Computed binder changes against an anti-sigma factor antagonist, one candidate at a time

The target is an anti-sigma factor antagonist from Kitasatospora sp. SolWspMP-SS2h, and the sequence used may be one domain of it.

Target sequence: MPPTAPSDPDPADALRITPLDPSGPVRVVRLEGDLDFHTAPRLQYALAAATGAGVHALVLELSELAFCDSVGLQALITACLTTGTGSIPAELAAPPTHLRHLIELSGLERLFTIHDTAPGTTA

Starting binder, a 69-residue minibinder and the first reference: SPMRKREIEEEIEFFKDMIEFFQRLIDELKAMEGEDSEENEEKIELLREVMERLKEQIEELEKELEELQ

Backbone model:
Amino acid sequence: MPPTAPSDPDPADALRITPLDPSGPVRVVRLEGDLDFHTAPRLQYALAAATGAGVHALVLELSELAFCDSVGLQALITACLTTGTGSIPAELAAPPTHLRHLIELSGLERLFTIHDTAPGTTA
Amino acid sequence: SPMRKREIEEEIEFFKDMIEFFQRLIDELKAMEGEDSEENEEKIELLREVMERLKEQIEELEKELEELQ
Repeated sequence: MPPTAPSDPDPADALRITPLDPSGPVRVVRLEGDLDFHTAPRLQYALAAATGAGVHALVLELSELAFCDSVGLQALITACLTTGTGSIPAELAAPPTHLRHLIELSGLERLFTIHDTAPGTTA
Repeated sequence: SPMRKREIEEEIEFFKDMIEFFQRLIDELKAMEGEDSEENEEKIELLREVMERLKEQIEELEKELEELQ
């Protein structure tokens, strides 16, 4: 029985969100595809599902994020700033060059913790 | 150069969208009362500082756009 994996790009699945399984209290979630108006709610839902007791950090691995517009960036900012009591703010790992550039141009790097790589990820 | 003009116009629009978002986020943070009000005020001050820099960048880009005419 072949596995059903969302590895194929499909307009209906424009953003794929894959929990990665690192050791310890850090949760890593990989984002692939497009982060925009249509897909931002899927990010919010996935972050709520990925947090819980015992989680010390939540890391969004962004190396395969193909597209992120202003709405997508707004969703990332919201995830990092306004998660409620008992939630862990998101940190970013391996943002693509143009997203990193937009964050720097907007002066927003102080709102994020950005890592070059995430624990337990492969290139 | 028409390519540079379009790039400037797109960048201005992006910065304006971000400023509008930051204002909404500031309003949301102000509505959150409780133990975190001092931390929220620090976030609000940072967002205002970023908004002012973006407004200044928009003004500079608008001057550049005028010079390309």

Treat every structure and every effect on binding below as a reasonable guess from a structure prediction model; none of it has been measured.

The first candidate is Phe21→Trp/Leu25→Asn, and it is predicted to be unfavorable for binding. Both residues sit on the binder's first helix. Phe21 rests against Gln74 and Ile77 of the target, and Trp21 keeps both contacts. Leu25 lightly touches the target's Ile77, Leu81 and Thr82, and Asn25 has no steady contact. The binder's Phe14 and Val50 each pick up a target leucine (Leu73 and Leu111), yet that doesn't rescue the design. One possible reason is that a polar Asn suits this greasy edge less well than Leu, though the bulkier Trp could also be to blame. The reference stays as it was.

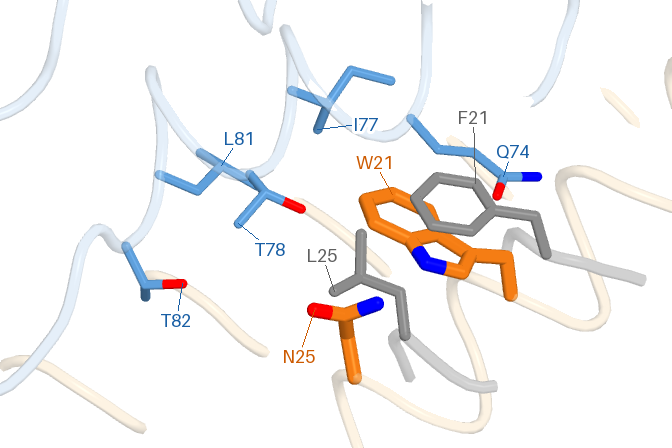
Close-up of Phe21→Trp and Leu25→Asn, with the old side chains gray, the new ones orange and the target's residues, including Gln74, Ile77 and Leu81, blue. Here and below, any dashes link polar atoms that lie close in one sampled model; the text follows the consensus of the predictions, so the two can differ.

Scored next: Arg53→Asn/Glu60→Ala. Predicted verdict: neutral. Both positions are on the binder's second helix. Arg53 only grazes the target's Gly107, and Asn53 loses even that. Residue 60 has no steady target contact before or after. With so little contact at stake, a flat result is probably what you'd expect. The reference is unchanged.

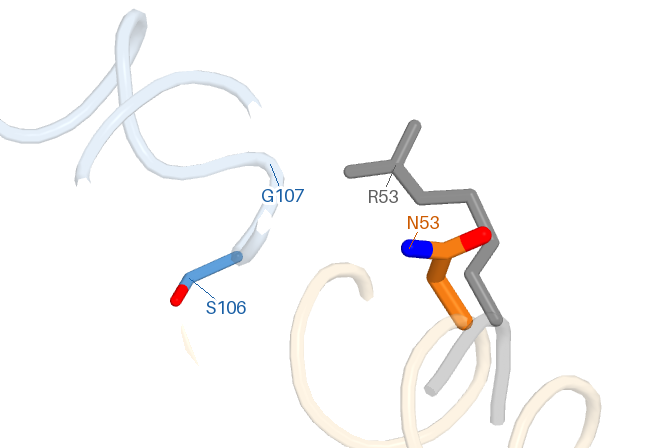
Close-up of Arg53→Asn beside the target's Ser106 and Gly107.

For the Glu49→Lys/Arg53→His candidate, predicted affinity for the target stays level with the reference. Glu49, on the second helix, makes a slight contact with the target's Arg110, which Lys49 gives up. His53 lightly meets Ser106 and Gly107 of the target, where Arg53 touched only Gly107. Lys49 puts a positive charge near a positive Arg110, which sounds bad on paper, but the original contact was weak, and that may be why little changes. Neither change is carried forward.

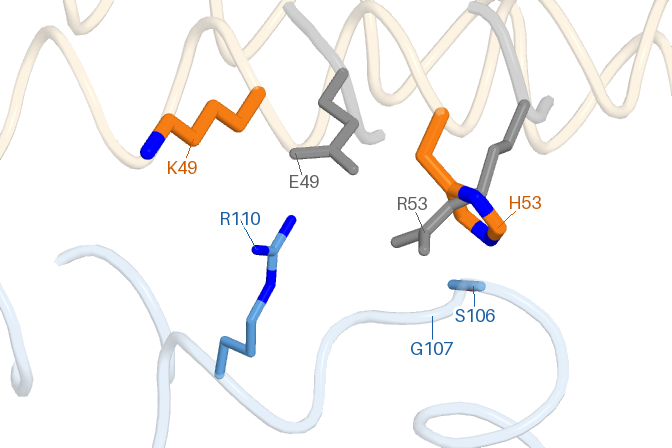
Close-up of Arg53→His and Glu49→Lys near the target's Ser106, Gly107 and Arg110.

Phe14→Leu/Met18→Lys is predicted to be very unfavorable for binding. In the reference, Phe14 sits against the target's Ser70 and Leu102, and Met18 against Leu73 and Gln74, all from the binder's first helix. For the candidate, the model doesn't settle on an arrangement it trusts, so there are no new contacts worth reading. A plausible cause is the loss of nonpolar surface at two neighboring contact positions, with a charge added at one of them. The pair can't be split from this result alone, and the reference stays.

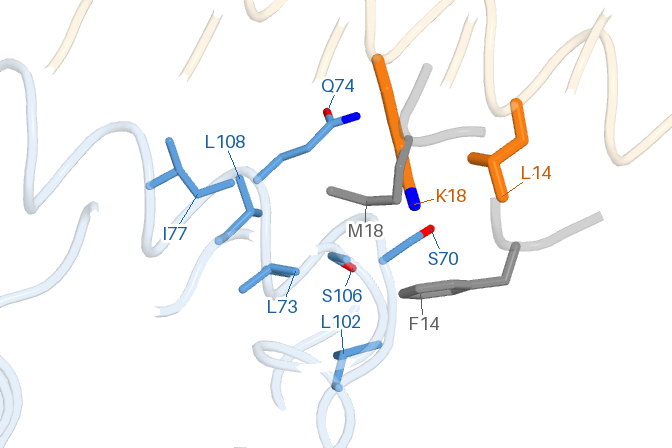
Close-up of Met18→Lys and Phe14→Leu around the target's Ser70, Leu73, Gln74 and Leu102.

Scored next: Phe21→Ser/Leu54→Tyr. Predicted verdict: loss. Ser21 still reaches the target's Gln74 but no longer touches Ile77. Over on the second helix, Tyr54 keeps Leu54's contact with the target's Ser106 and adds a hydrogen bond to that residue's backbone. So one side gains while the other loses, and the total goes down. The likely reason is that a small polar Ser can't replace the nonpolar surface Phe offered to Ile77. The reference is kept.

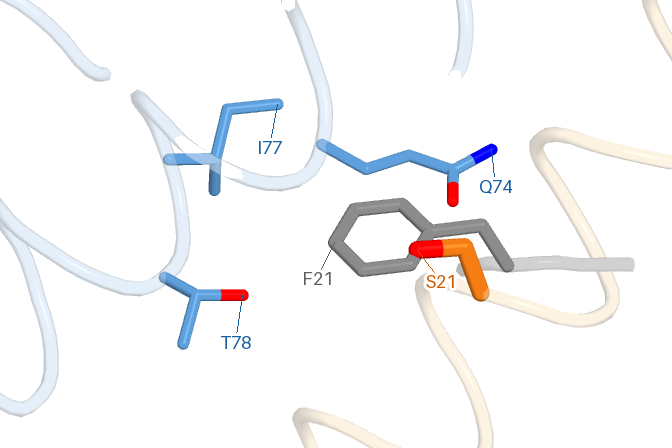
Close-up of Phe21→Ser near the target's Gln74, Ile77 and Thr78.

For the Phe21→Ala/Glu49→Leu candidate, predicted affinity relative to the reference falls sharply. Phe21 had been resting on the target's Gln74 and Ile77, and Glu49 had its slight contact with Arg110. The model offers no dependable placement for the new version, so the replacement contacts are unknown. Ala is much smaller than Phe, which may leave the Ile77 region poorly covered. Why this pair does worse than the one with Ser21 isn't clear, because the partner changes differ too. The reference holds.

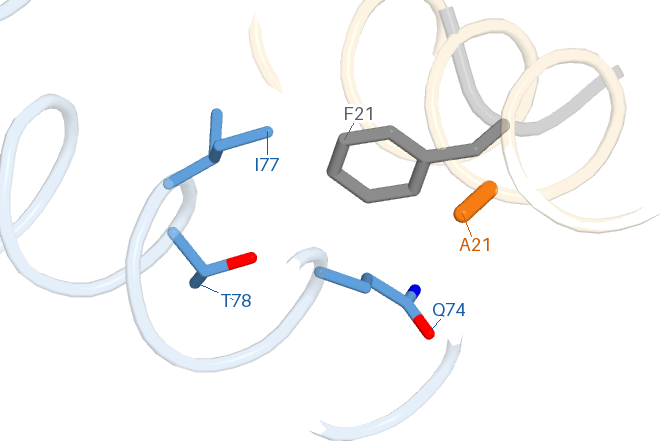
Close-up of Phe21→Ala near the target's Gln74, Ile77 and Thr78.

Met18→Asn/Arg53→Thr is predicted to be unfavorable for binding. Met18 leans on the target's Leu73 and Gln74; Asn18 manages only light touches on Gln74 and Leu108. Thr53 loses Arg53's minor contact with Gly107. Elsewhere, the binder's Phe15 gains Ser106, and Val50 trades Leu108 for Leu111. The probable problem is a shorter, polar side chain where a nonpolar one had met Leu73. The reference is unchanged.

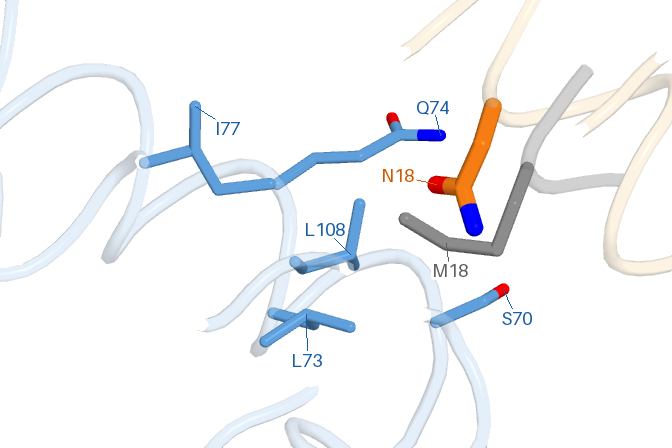
Close-up of Met18→Asn near the target's Ser70, Leu73, Gln74, Ile77 and Leu108.

Scored next: Met18→Lys/Glu49→His. Predicted verdict: a large loss. This brings Lys18 back without the Phe14 change, and the model again fails to commit to a believable pose. What goes missing from the reference is Met18's contact with the target's Leu73 and Gln74, plus Glu49's faint one with Arg110. A charged Lys facing Leu73 is a reasonable suspect, since both candidates carrying it fall badly, but each had a second change as well. Nothing is carried forward.

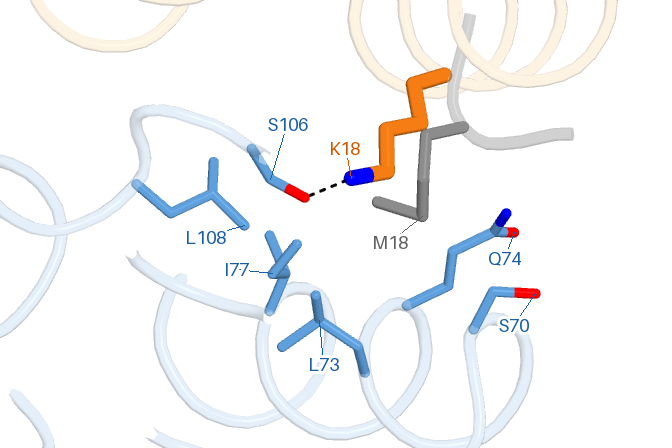
Close-up of Met18→Lys around the target's Leu73, Gln74 and neighboring residues.

For the Phe14→Gly/Gln57→Arg candidate, predicted affinity drops below the reference. Phe14 had covered the target's Ser70 and Leu102; Gly14, with no side chain, keeps only a slight contact with Ser70. Residue 57, on the second helix, grazes the target's Leu105 both before and after. The loss therefore probably comes from the emptied space at position 14, although Gln57→Arg isn't tested separately. The reference stays.

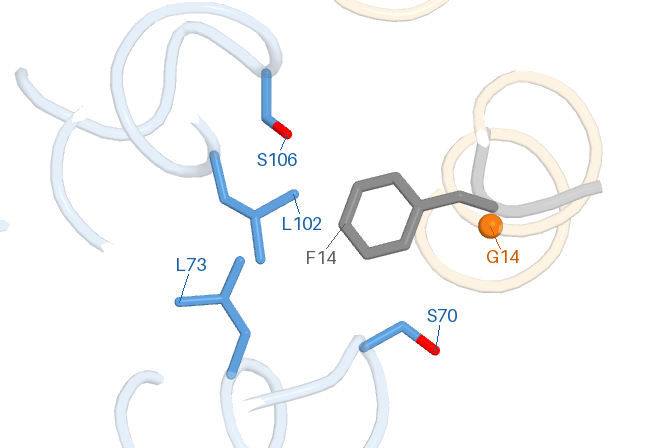
Close-up of Phe14→Gly near the target's Ser70, Leu73, Leu102 and Ser106.

Phe21→Glu/Arg53→Ser is predicted to be very unfavorable for binding. Phe21 gives up its place against the target's Gln74 and Ile77, and Arg53 its minor contact with Gly107. The model can't place this candidate reliably, so there is no new contact map to lean on. A negatively charged side chain is a poor chemical match for a nonpolar Ile77, which is the likeliest reading. Other swaps at position 53 were neutral in two earlier candidates, though Ser itself wasn't among them. The reference is kept.

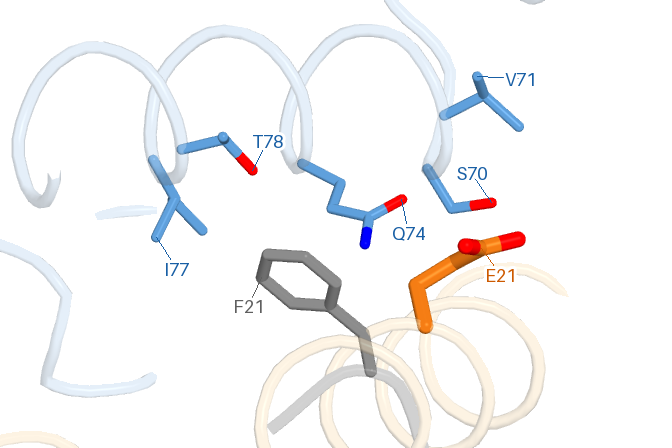
Close-up of Phe21→Glu near the target's Ser70, Val71, Gln74, Ile77 and Thr78.

Scored next: Phe21→Asp/Arg24→Tyr. Predicted verdict: a large loss. Position 21 again swaps an aromatic ring for an acid, and again no trustworthy pose comes out. Arg24, also on the first helix, had only brushed the target's Gln74, so there was less to lose there. The same mismatch between a negative charge and Ile77 would explain the drop, with Tyr24's share unknown. The reference doesn't move.

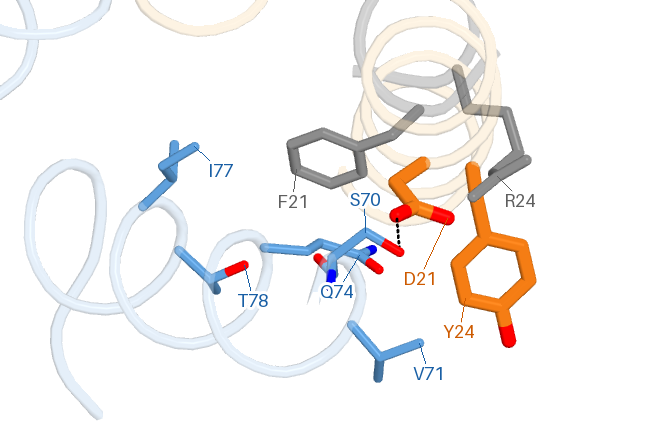
Close-up of Phe21→Asp and Arg24→Tyr near the target's Gln74, Ile77 and neighboring residues.

For the Glu52→Lys/Leu54→Phe candidate, predicted affinity rises above the reference. Residue 52, on the second helix, has no steady target contact either way. Leu54 sat against the target's Ser106 only, while Phe54 covers Leu102 too. The first helix also gains: Phe14 reaches the target's Asp69, Met18 reaches Ser70, and Asp17 hydrogen-bonds to Ser70. Lys43 loses its hydrogen bond to the backbone of the target's Leu81. The larger aromatic side chain probably helps by covering more nonpolar surface, but Lys52 can't be ruled out as a contributor. Both changes are carried forward, and this design becomes the reference.

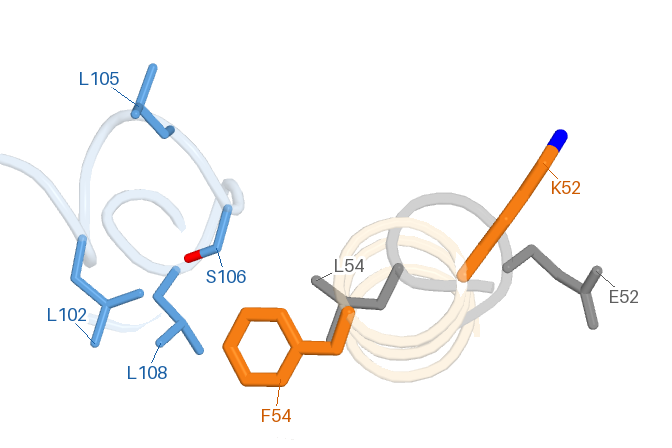
Close-up of Leu54→Phe and Glu52→Lys near the target's Leu102, Leu105, Ser106 and Leu108.

Val50→Ile/Arg53→Asn, made on the new reference, is predicted to be unfavorable for binding. Arg53 now does more than it did in the starting design: it hydrogen-bonds to the backbone of the target's Leu105 and sits against Ser106. Asn53 has no steady contact. Ile50 keeps the target's Leu108 and swaps Ser106 for Leu111. The recently gained contacts of Phe14 with Asp69, and of Asp17 and Met18 with Ser70, disappear as well. Losing Arg53's polar contact may be part of it, but the two changes aren't separated. The reference remains the Lys52/Phe54 design.

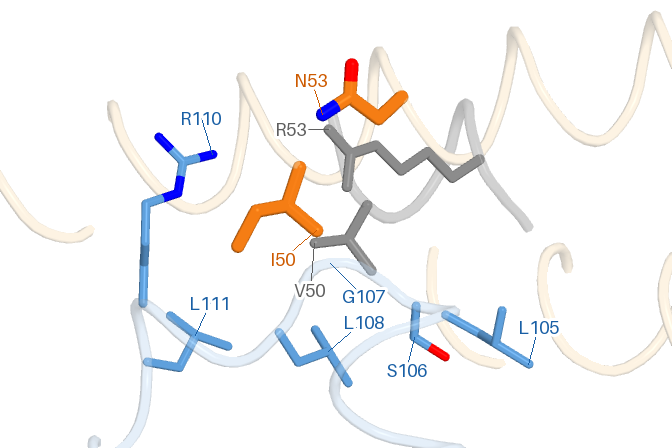
Close-up of Val50→Ile and Arg53→Asn near the target's Leu105, Ser106, Gly107, Leu108 and Leu111.

Scored next: Phe22→Leu/Val50→Ile. Predicted verdict: neutral. Phe22, on the first helix, had rested on the target's Ile77 and Leu108, and Leu22 makes no steady contact. Ile50 touches Gly107, Leu108 and Leu111 of the target in place of Ser106 and Leu108, and the binder's Phe15 gains Leu102. The new nonpolar contacts may offset the lost ones. Ile50 is at least tolerated in this pairing. Neither change is kept.

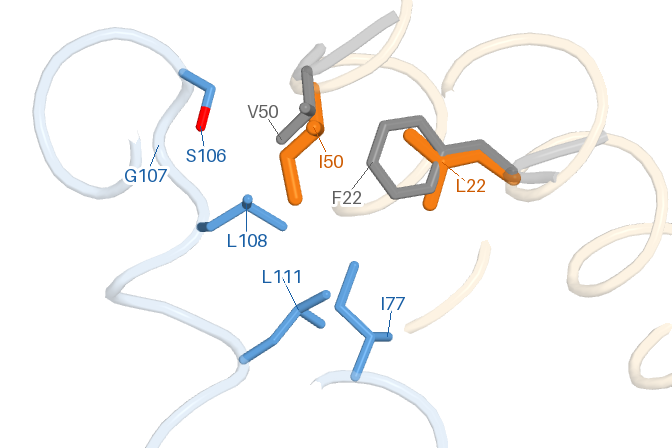
Close-up of Val50→Ile and Phe22→Leu near the target's Ile77, Gly107, Leu108 and Leu111.

For the Phe21→Leu/Arg24→Val candidate, predicted affinity falls far below the reference. Leu21 keeps the target's Gln74 but loses Ile77, and Val24 drops Arg24's faint contact with Gln74. The whole binder also shifts, and the contacts of Phe14 with Asp69, and of Asp17 and Met18 with Ser70, vanish. Leu47 gains the target's Leu81, which evidently isn't enough. Leu is nonpolar but smaller than Phe and not aromatic, so greasiness alone may not satisfy this spot. The reference stays.

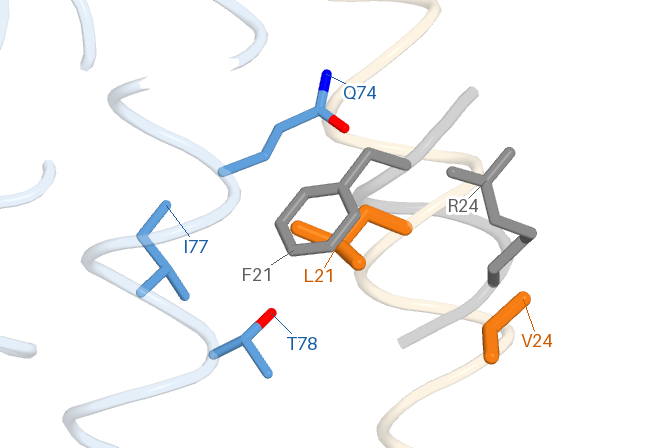
Close-up of Phe21→Leu and Arg24→Val near the target's Gln74, Ile77 and Thr78.

Asp17→Gln/Leu46→Tyr is predicted to be very unfavorable for binding. The direct contacts look fine: Gln17 keeps the hydrogen bond to the target's Ser70, and Tyr46 keeps Arg110 and Leu111 while adding a hydrogen bond to the backbone of Gly107. The damage shows up elsewhere. Phe14 loses Asp69, Glu49 loses a salt bridge with Arg110, and Arg53 loses its hydrogen bond to the backbone of Leu105. Perhaps the bulkier Tyr disturbs its neighbors, but the contacts don't settle which change is responsible. The reference is unchanged.

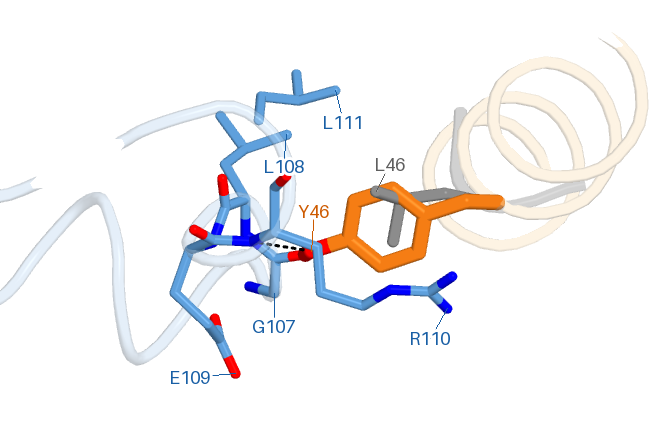
Close-up of Leu46→Tyr near the target's Gly107, Leu108, Glu109, Arg110 and Leu111.

Scored next: Lys43→Ile/Leu46→Ile. Predicted verdict: gain. Both positions are on the second helix. Lys43 had rested on the target's Leu81, whereas Ile43 only lightly touches Leu111. Ile46 keeps Leu46's contacts with Arg110 and Leu111, and the binder's Val50 adds Gly107. On contacts alone this is close to a wash, so they don't really explain the gain. An uncharged, nonpolar residue 43 near target leucines may help, but that's a guess. Both changes are carried forward.

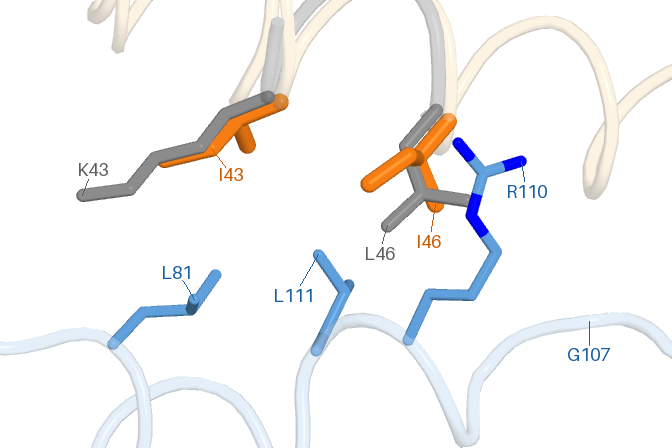
Close-up of Leu46→Ile and Lys43→Ile near the target's Leu81, Gly107, Arg110 and Leu111.

That makes the overall best design the starting binder plus Glu52→Lys, Leu54→Phe, Lys43→Ile and Leu46→Ile, with predicted affinity far above the start: SPMRKREIEEEIEFFKDMIEFFQRLIDELKAMEGEDSEENEEIIEILREVMKRFKEQIEELEKELEELQ

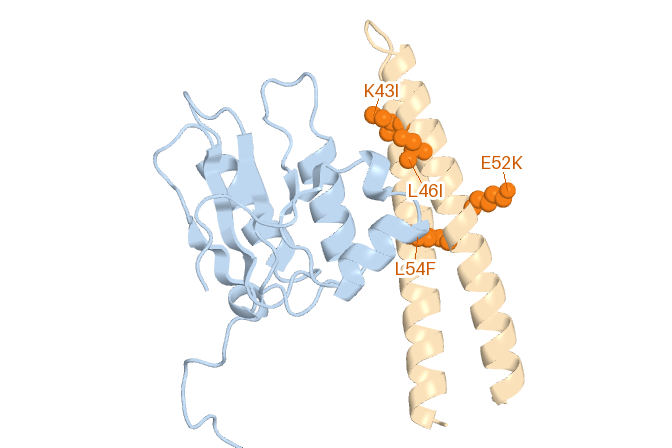
The whole final complex, with the target pale blue, the binder pale orange and the side chains that differ from the start shown as orange spheres.

So what does this target want from a binder? The predictions favor a nonpolar face on the first helix. Position 21 looks the most demanding: Phe meets the target's Gln74 and Ile77, and Trp, Ser, Ala, Glu, Asp and Leu all come out lower, though each arrived with a second change. Keep Phe14 over the target's Ser70 and Leu102, since the candidates with Gly or Leu there lose. Keep Met18 near Leu73 and Gln74, and avoid Lys or Asn. Asp17 hydrogen-bonds to Ser70 in the best design, but its only replacement was tested alongside Tyr46, so its own value is unproven. Phe22 makes contacts too, yet Leu is tolerated there alongside Ile50.

On the second helix, the predictions favor a large aromatic Phe at 54, covering Leu102 and Ser106, and a nonpolar Ile at 46, against Arg110 and Leu111. Tyr appears only in losing pairs at both positions, so it's doubtful rather than excluded. Ile43 belongs to the best design, but its own share is unknown. Val50 is a sound default and Ile may be acceptable. Glu49 forms a salt bridge with Arg110 in the best design, though Lys49 cost nothing noticeable in the starting one. Arg53 was replaceable at first, but it's safer to keep once it bonds to Leu105. Above all, avoid putting charged or small polar side chains where the first helix meets Leu73 and Ile77.